Researcher: The site on this DUF465 domain-containing protein from Desulfomicrobiaceae is helical, with leucines and phenylalanines lying among charged and polar side chains. A binder has to cover the greasy parts without stranding their polar neighbours away from water. We start from a 91-residue minibinder.

Target: MSTPNANASASNPDTTIVHLEREIAAFEHEQAQLLSRIRELRDAEAADSTLSHAAEIFALQQEKLRLDTEILFRRNKIRLLQSQWA

Starting binder: SDEELLEAGDLVVEFLEQVLGSPDAYEELLKKAEEGFSEKDQEALVEKAREIAEKRTSNPLVIATVVESAKVIVKLMAELLEEQAEALAAQ

The predicted pose of the binder on its target:
């Protein structure tokens, strides 16, 4: 069975990179929402020293770590696909 | 305490940057995953997180929290690495 033409930009590698970029953008959007919420909670603590939101902030940081991991993996996948074409 | 939870979170970020923050680190992990990313490989990564925490604090609660959080992250990493290794093998 013949292999697909590796130089065909619309076949597998370019389509794969586009999908990975879309996934990264979606994760970055979620991450921006988490960072905004963390900032709100820290601002509230700064405005009122009797408040502590550390448990919620920690939970949001753990979710941010999950998103960081997903993003870094997809960025590394893109880099490997691009180096295969260079 | 709340402060200990926040410190632990920051240390896990440092761990993540060390193991995935460079192309060379990622490629090394992927090479291991081509053989199957074992529980022993996962334990080695969690140990690295513990070492990072121990360099920054002697507080056993912070260290334990870093280790537990790293276990969750490392399990996700193992799943993503094996998925990528399977995809490459199918080419």
């Amino acid at each position: 069975m013949s292999t697909p033409n590796a130089n065909a930009s619309a076949s597998n590698p370019d389509t794969t990179i586009v999908h990975l970029e879309r996934e990264i953008a979606a994760f970055e959007h979620e991450q921006a929402q988490l960072l905004s919420r963390i900032r709100e909670l820290r601002d509230a603590e700064a405005a009122d020293s009797t408040l502590s939101h550390a448990a919620e902030i920690f939970a949001l940081q753990q979710e941010k770590l999950r998103l960081d991991t997903e993003i870094l993996f997809r960025r590394n996948k893109i880099r490997l696909l691009q180096s295969q074409w260079a | 305490s709340d402060e200990e939870l926040l410190e632990a979170g920051d240390l896990v970020v440092e761990f993540l940057e060390q193991v995935l923050g460079s192309p060379d680190a990622y490629e090394e992990l992927l090479k291991k995953a081509e053989e199957g990313f074992s529980e022993k490989d996962q334990e080695a990564l969690v140990e690295k997180a513990r070492e990072i925490a121990e360099k920054r604090t002697s507080n056993p609660l912070v260290i334990a929290t870093v280790v537990e959080s790293a276990k969750v992250i490392v399990k996700l990493m193992a799943e993503l690495l094996e998925e990528q290794a399977e995809a490459l093998a199918a080419q």

Modeller: All the structures here, and all verdicts on whether binding rises, falls or holds, are computed rather than measured. Each design is compared with the reference, the best one so far, which at first is the starting binder.

Researcher: What does L76E+E83N do? On helix 4, binder L76 rests against target R66 and T69, while binder E83 has no lasting contact.

Modeller: Computed binding goes down sharply, and no reliable pose emerges. Glutamate might pair with target R66, but it probably gives up nonpolar packing and brings a charge near target E70.

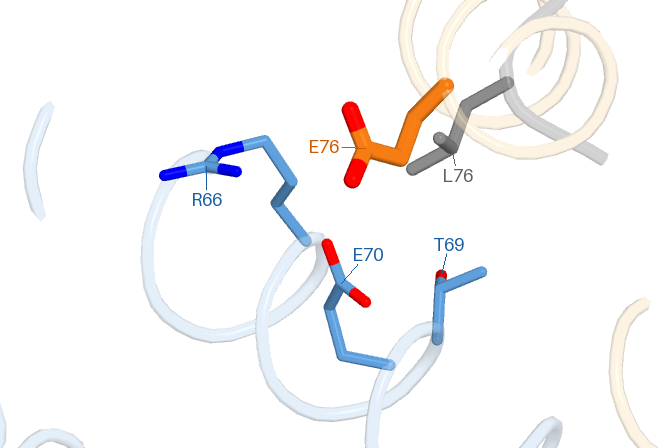
Binder L76E beside target R66, T69 and E70, with the old side chain gray, the new one orange and the target's residues blue. Each close-up shows one of several predicted models, with close polar atoms joined by dashes; the text follows the consensus of the predictions, so the two can differ.

Researcher: And L76K+Q84Y? The same leucine changes, along with binder Q84, which lies against target K77.

Modeller: This is expected to be a much weaker binder. The lysine forms a salt bridge with target E70 in place of the leucine's contacts, and the tyrosine finds no steady partner. The ion pair apparently cannot repay the lost packing.

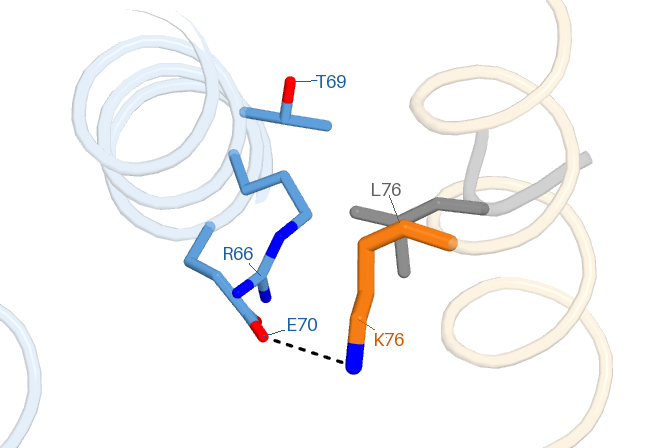
Binder L76K with target R66, T69 and E70.

Researcher: In L20W+P23W, binder L20 on helix 1 starts against target L72 and F73, and binder P23 on helix 2 against target R79. What happens?

Modeller: The design badly underperforms in silico, with no trustworthy placement on the target. Tryptophan is far larger than either residue, so crowding is plausible at one or both positions.

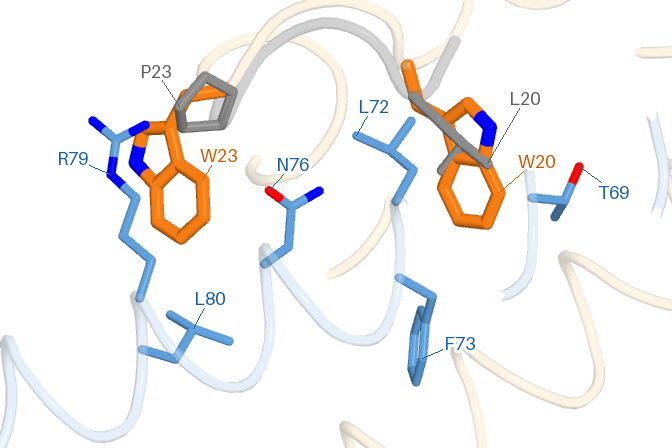
Binder L20W+P23W with target T69, L72, F73, N76, R79 and L80.

Researcher: How about D2M+I73F? Binder D2 on helix 1 touches target A54, and binder I73 on helix 4 meets target L65.

Modeller: The predicted effect is strongly negative, and the pose is uncertain. A rigid ring may not fit the isoleucine's space, though the methionine could also contribute.

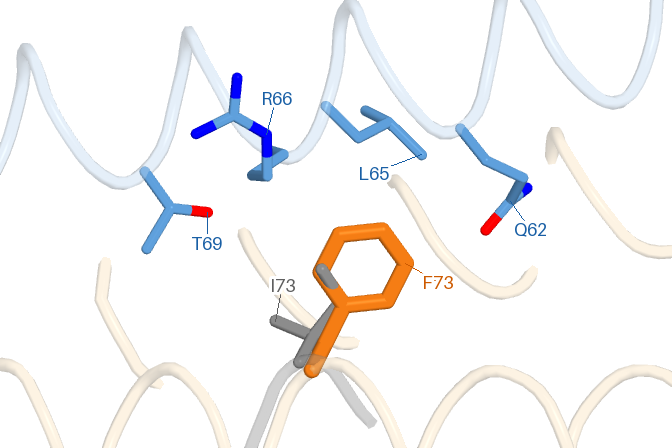
Binder I73F with target Q62, L65, R66 and T69.

Researcher: E27L+M77R changes binder E27 on helix 2, which touches target L80, and binder M77 on helix 4, which sits against target F73. How does it fare?

Modeller: It is predicted to diminish binding greatly, leaving no dependable pose. Arginine can stack on aromatic rings, but here it may bury a charge among the nonpolar residues surrounding target F73.

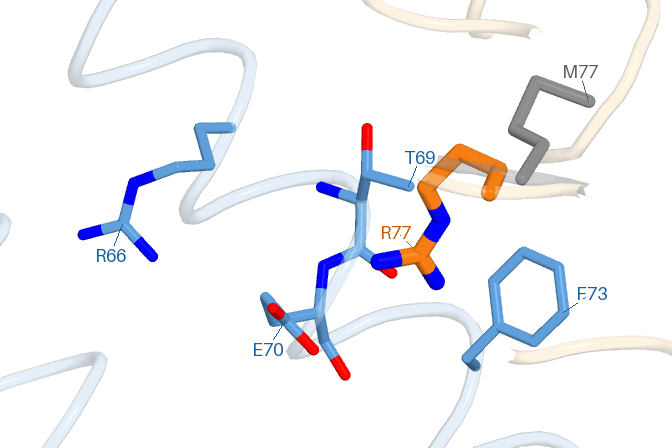
Binder M77R, laid onto the reference pose, with target R66, T69, E70 and F73.

Researcher: What about P23E+Y26L, both on helix 2? The proline contacts target R79, and binder Y26 lies against target F73 and N76.

Modeller: Computed binding goes down. The glutamate has no steady partner, and the leucine only brushes target R79. Binder D10, L16 and L30 pick up target Q61, L65 and N76 respectively, but binder E27 and Q84 lose target L80 and K77. Leucine probably cannot replace the tyrosine's reach and flat face.

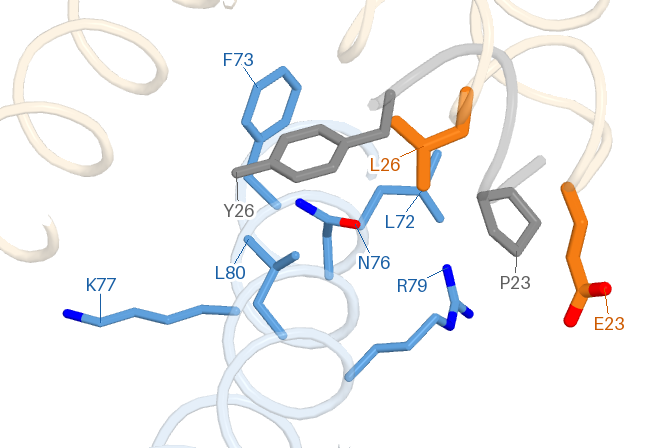
Binder P23E+Y26L with target L72, F73, N76, K77, R79 and L80.

Researcher: In G9E+M77I, binder G9 on helix 1 has no regular contact, and the methionine lies on target F73. What is the prediction?

Modeller: It outperforms the reference in silico and replaces it. Binder E9 packs against target Q61 and L65, hydrogen-bonds to that glutamine and forms a salt bridge with target K64. The isoleucine stays on target F73, while binder D2 loses target A54. Glutamate seems suited to this boundary, with a nonpolar stem and a charged tip, and it also favours helices more than glycine does. Neither mutation appears alone, so the credit cannot be divided.

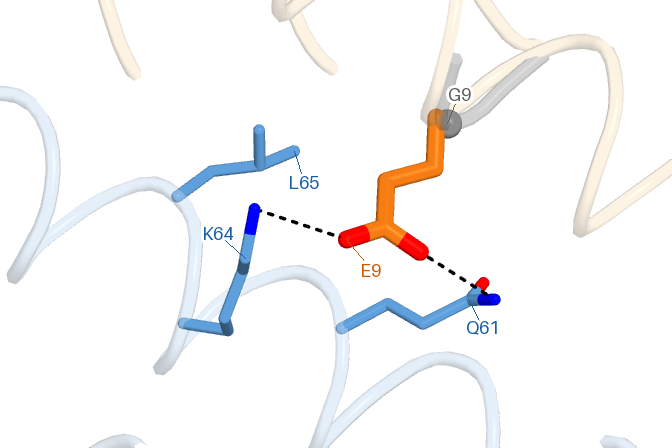
Binder G9E with target Q61, K64 and L65, the old binder laid onto the new pose.

Researcher: With G9E+M77I carried forward, what does Y26F+E34M do? The tyrosine contacts target F73 and N76, and binder E34, also on helix 2, has no steady partner.

Modeller: The predicted effect is strongly negative. The binder docks differently, with the phenylalanine on target F58 and the methionine unengaged. The tyrosine's hydroxyl may matter, but the earlier contacts do not show why.

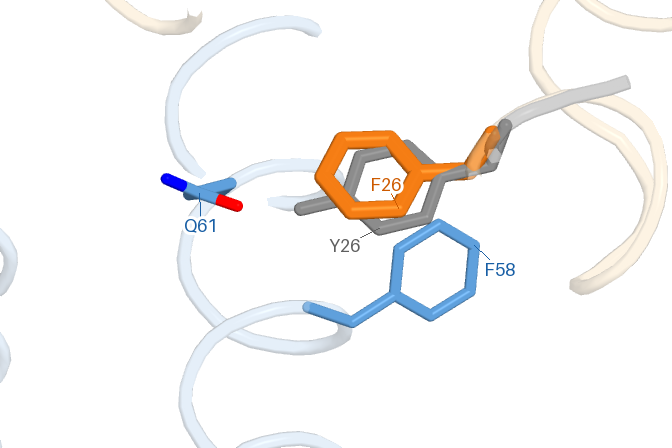
Binder Y26F with target F58 and Q61, the old binder laid onto the new pose.

Researcher: And E9M+L81W? Binder E9 engages target Q61, K64 and L65, and binder L81 on helix 4 touches target F73.

Modeller: A much weaker binder is expected. Methionine packs against target F58, Q61, Q62 and L65, and tryptophan stays on target F73. Binder L16 gains target D68 and L72, and binder Y26 gains target K77, while binder L5 loses target A54. The extra packing may not make up for the glutamate's lost hydrogen bond and salt bridge.

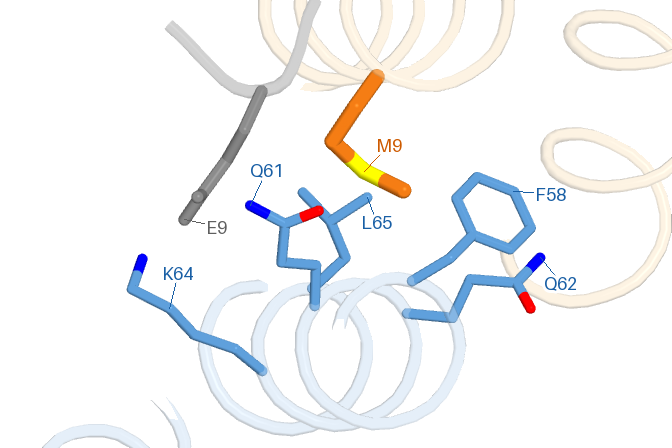
Binder E9M with target F58, Q61, Q62, K64 and L65.

Researcher: E9R+L80A changes that glutamate next to target K64, plus binder L80 on helix 4, which rests on target E70 and F73. What follows?

Modeller: Computed binding goes down steeply, and no convincing pose remains. Arginine would face the like charge of target K64, and alanine would leave part of target F73 uncovered. Either could be responsible.

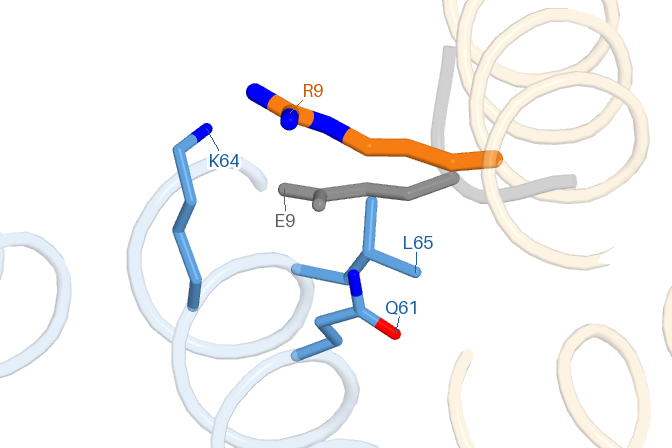
Binder E9R with target Q61, K64 and L65.

Researcher: How does L5K+I77F compare? Binder L5 on helix 1 covers target A54 and F58, and binder I77 contacts target F73.

Modeller: It underperforms by a wide margin in silico. The lysine merely grazes target A54 and Q61. The phenylalanine reaches target T69 as well as F73, but binder P23 loses target R79. A charged residue is probably a poor cover for the leucine's nonpolar patch.

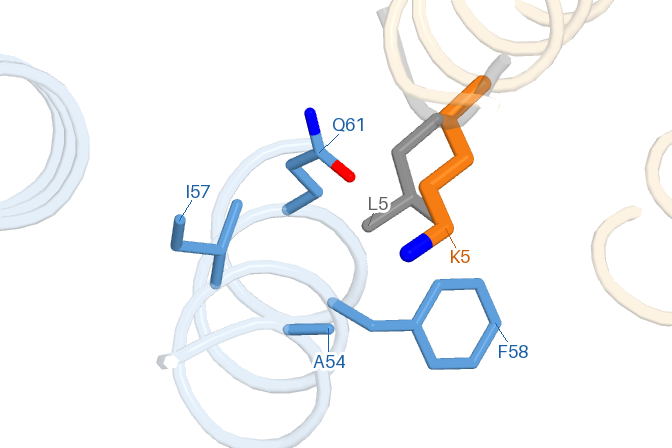
Binder L5K with target A54, I57, F58 and Q61.

Researcher: What about L5K+L76F, changing the leucine on target A54 and F58 and the one on target R66 and T69?

Modeller: This is predicted to diminish binding substantially. The lysine touches target F58, and the phenylalanine adds target E70 to the old contacts. Meanwhile binder E9 loses its salt bridge and its packing on target L65, and binder L80 loses target E70. The ring may disturb the fit, but L5K is common to both recent designs and is equally suspect.

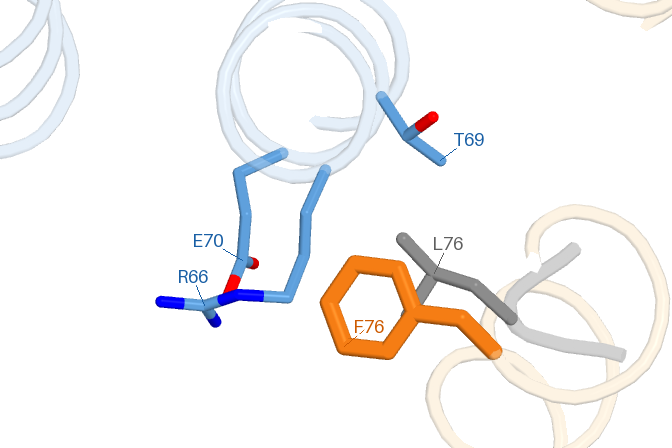
Binder L76F with target R66, T69 and E70.

Researcher: In Y26L+S69H, the tyrosine starts on target F73 and N76, and binder S69 on helix 4 hydrogen-bonds to target Q62. What is the result?

Modeller: The design is expected to be a far weaker binder. In a different pose, the leucine lands on target F58, while the histidine meets target L72, F73 and N76, hydrogen-bonding to the last. Histidine may be too large for the serine's place, although Y26L also featured in an earlier loss.

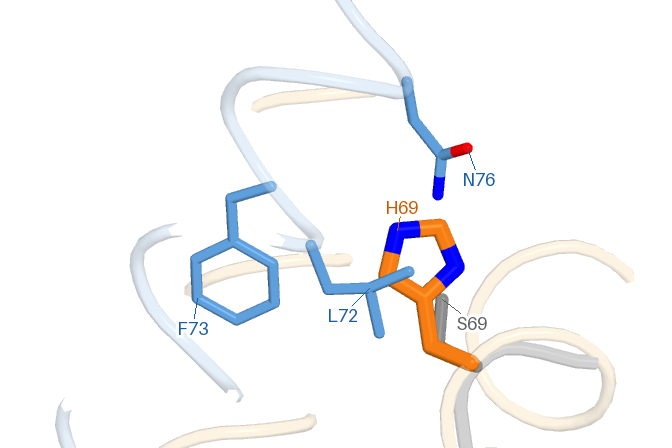
Binder S69H with target L72, F73 and N76, the old binder laid onto the new pose.

Researcher: And L16I+L76M? Binder L16 on helix 1 skims target L65, D68, T69 and L72, and binder L76 lies on target R66 and T69.

Modeller: The predicted effect is large and negative. The binding mode changes, putting the isoleucine on target T69 and the methionine on target D68. Both mutations preserve nonpolar character, so shape may matter, but the contacts offer no clear explanation.

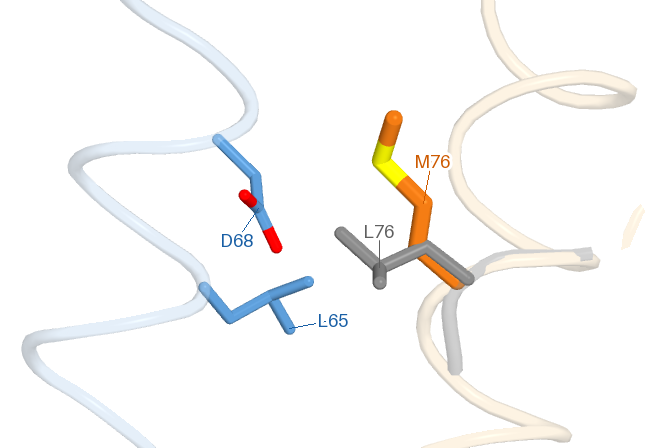
Binder L76M with target L65 and D68, the old binder laid onto the new pose.

Researcher: What does E9Y+L16M do? It replaces the glutamate at target Q61, K64 and L65, and that lightly touching leucine.

Modeller: Computed binding goes down. Tyrosine keeps the packing on target Q61 and L65 and hydrogen-bonds to target K64. Methionine settles against target L65, D68 and T69, binder L20 gains target T69, and binder L80 loses target E70. A neutral hydrogen bond may be only a partial substitute for the salt bridge.

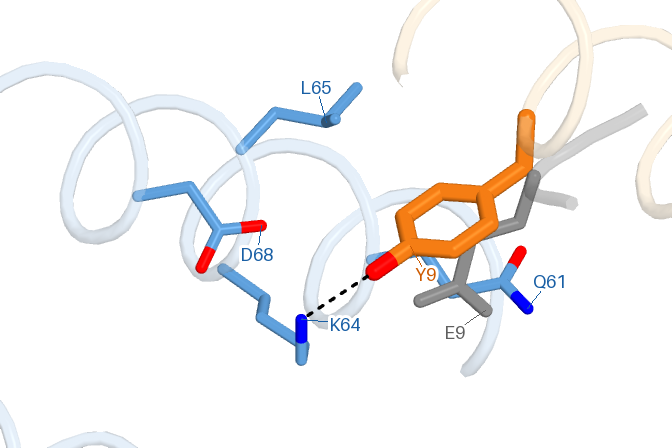
Binder E9Y with target Q61, K64, L65 and D68.

Researcher: In E27D+T65I, binder E27 only grazes target L80 in this reference, and binder T65 on helix 4 sits against target F58. How does that fare?

Modeller: It is predicted to boost binding greatly and becomes the reference. The aspartate forms a salt bridge with target R79, and the isoleucine packs against target F58. The shorter acid may place its charge better, while isoleucine keeps threonine's branched shape and offers the ring a wholly nonpolar surface. The gain belongs to the pair.

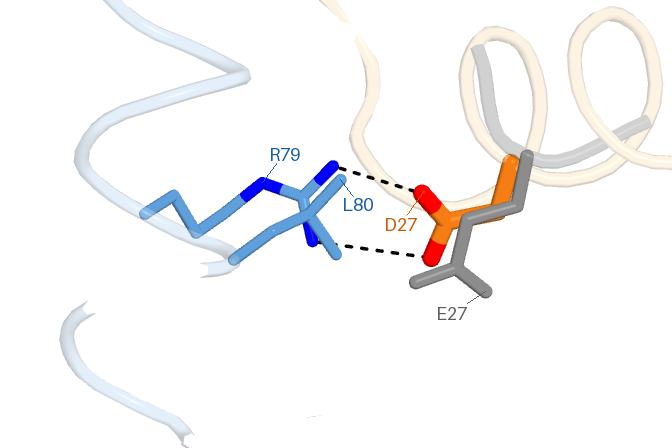
Binder E27D with target R79 and L80.

Researcher: Keeping those too, what about V13H+Q84Y? Binder V13 on helix 1 lightly touches target K64, L65 and D68, and binder Q84 contacts target K77.

Modeller: It heavily underperforms in silico. Neither new residue holds a contact, and the pose shifts. Binder L16 gains target T69, but binder L5 loses target A54 and I57, and binder E9 loses its salt bridge. Histidine's bulk may displace helix 1, and the tyrosine again fails to replace the glutamine's contact.

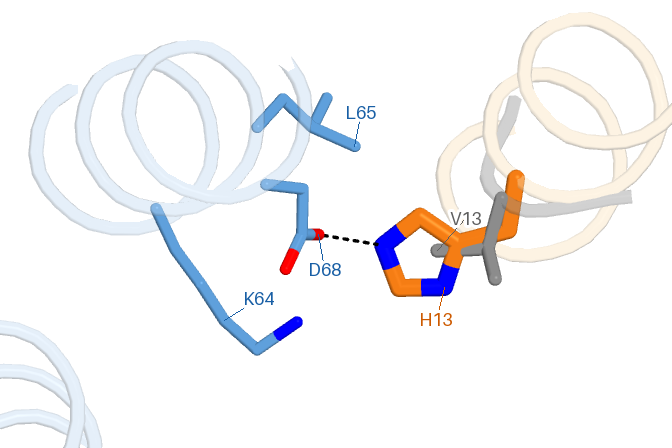
Binder V13H with target K64, L65 and D68.

Researcher: And L20A+L80V? Both binder leucines touch target F73. Binder L20 also meets target L72, and its backbone hydrogen-bonds to target N76.

Modeller: Computed binding goes down markedly. The binder adopts another pose, with the alanine's backbone bonded to target Q62 and the valine on target Q61. Shortening both side chains probably weakens the cluster that locates the binder on target F73.

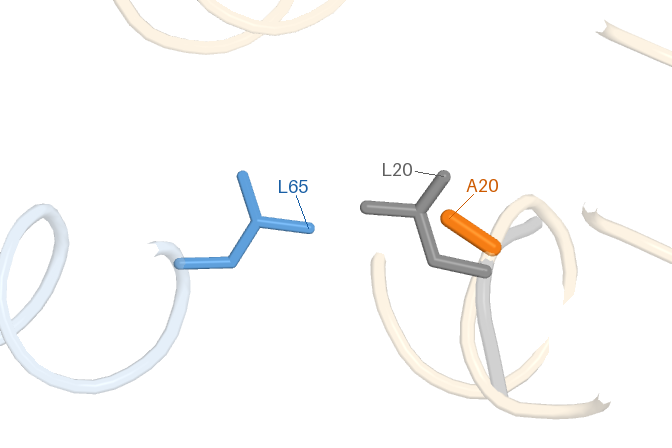
Binder L20A with target L65, the old binder laid onto the new pose.

Researcher: What is predicted for P23E+L80F? The proline rests on target R79 and the leucine on target F73.

Modeller: A much weaker binder is expected. The glutamate again finds no steady partner, and the phenylalanine lies at target F58 and Q61. Binder L5 loses target A54 and I57, and binder I65 loses target F58. The ring may not fit the leucine's place, though losing the proline could matter too.

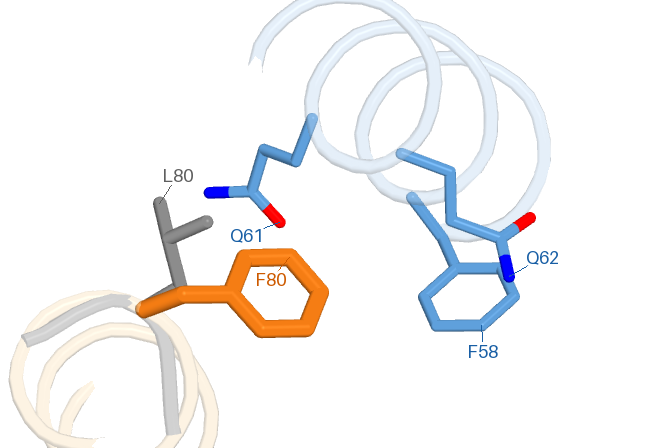
Binder L80F with target F58, Q61 and Q62, the old binder laid onto the new pose.

Researcher: Which design is best overall?

Modeller: The one carrying G9E+E27D+T65I+M77I. It is expected to be a much stronger binder than the start, and its modelled interface is confident.

Final binder: SDEELLEAEDLVVEFLEQVLGSPDAYDELLKKAEEGFSEKDQEALVEKAREIAEKRTSNPLVIAIVVESAKVIVKLIAELLEEQAEALAAQ

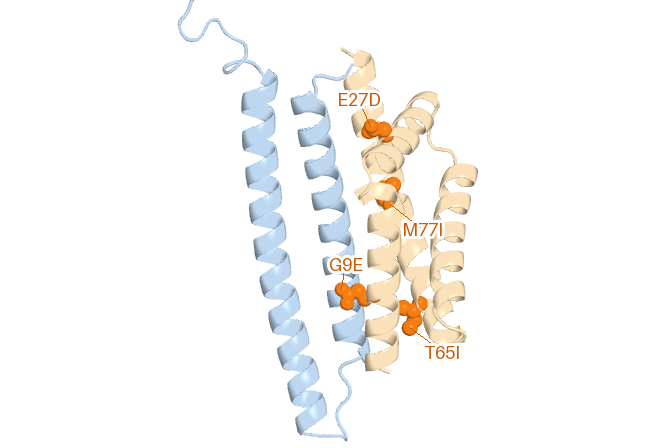
The whole final complex, with the target pale blue, the binder pale orange and the side chains that differ from the start as orange spheres.

Researcher: What does this target want from a binder?

Modeller: The predictions favour closely fitted nonpolar side chains along its helical face. Target F73 is surrounded by binder L20, Y26, I77, L80 and L81. Target F58 takes binder L5 and I65, target L65 takes binder V12 and I73, and target R66 and T69 take binder L76. Mid-sized aliphatic residues suit most of these positions, with tyrosine at 26.

Around that packing, the predictions favour acids that reach the target's basic residues: binder E9 for target K64 and Q61, and binder D27 for target R79. Binder D2 also pairs with target R42, though it sits near the like charge of target E45. The small binder S69 hydrogen-bonds to target Q62, while binder P23 and Q84 rest against target R79 and K77.

They disfavour charges at binder positions 5, 76 and 77, larger rings in place of fitted aliphatic residues, trimming the leucines around target F73, and giving up the acid at position 9. Since every mutation comes with a partner, these position-by-position preferences remain inferences.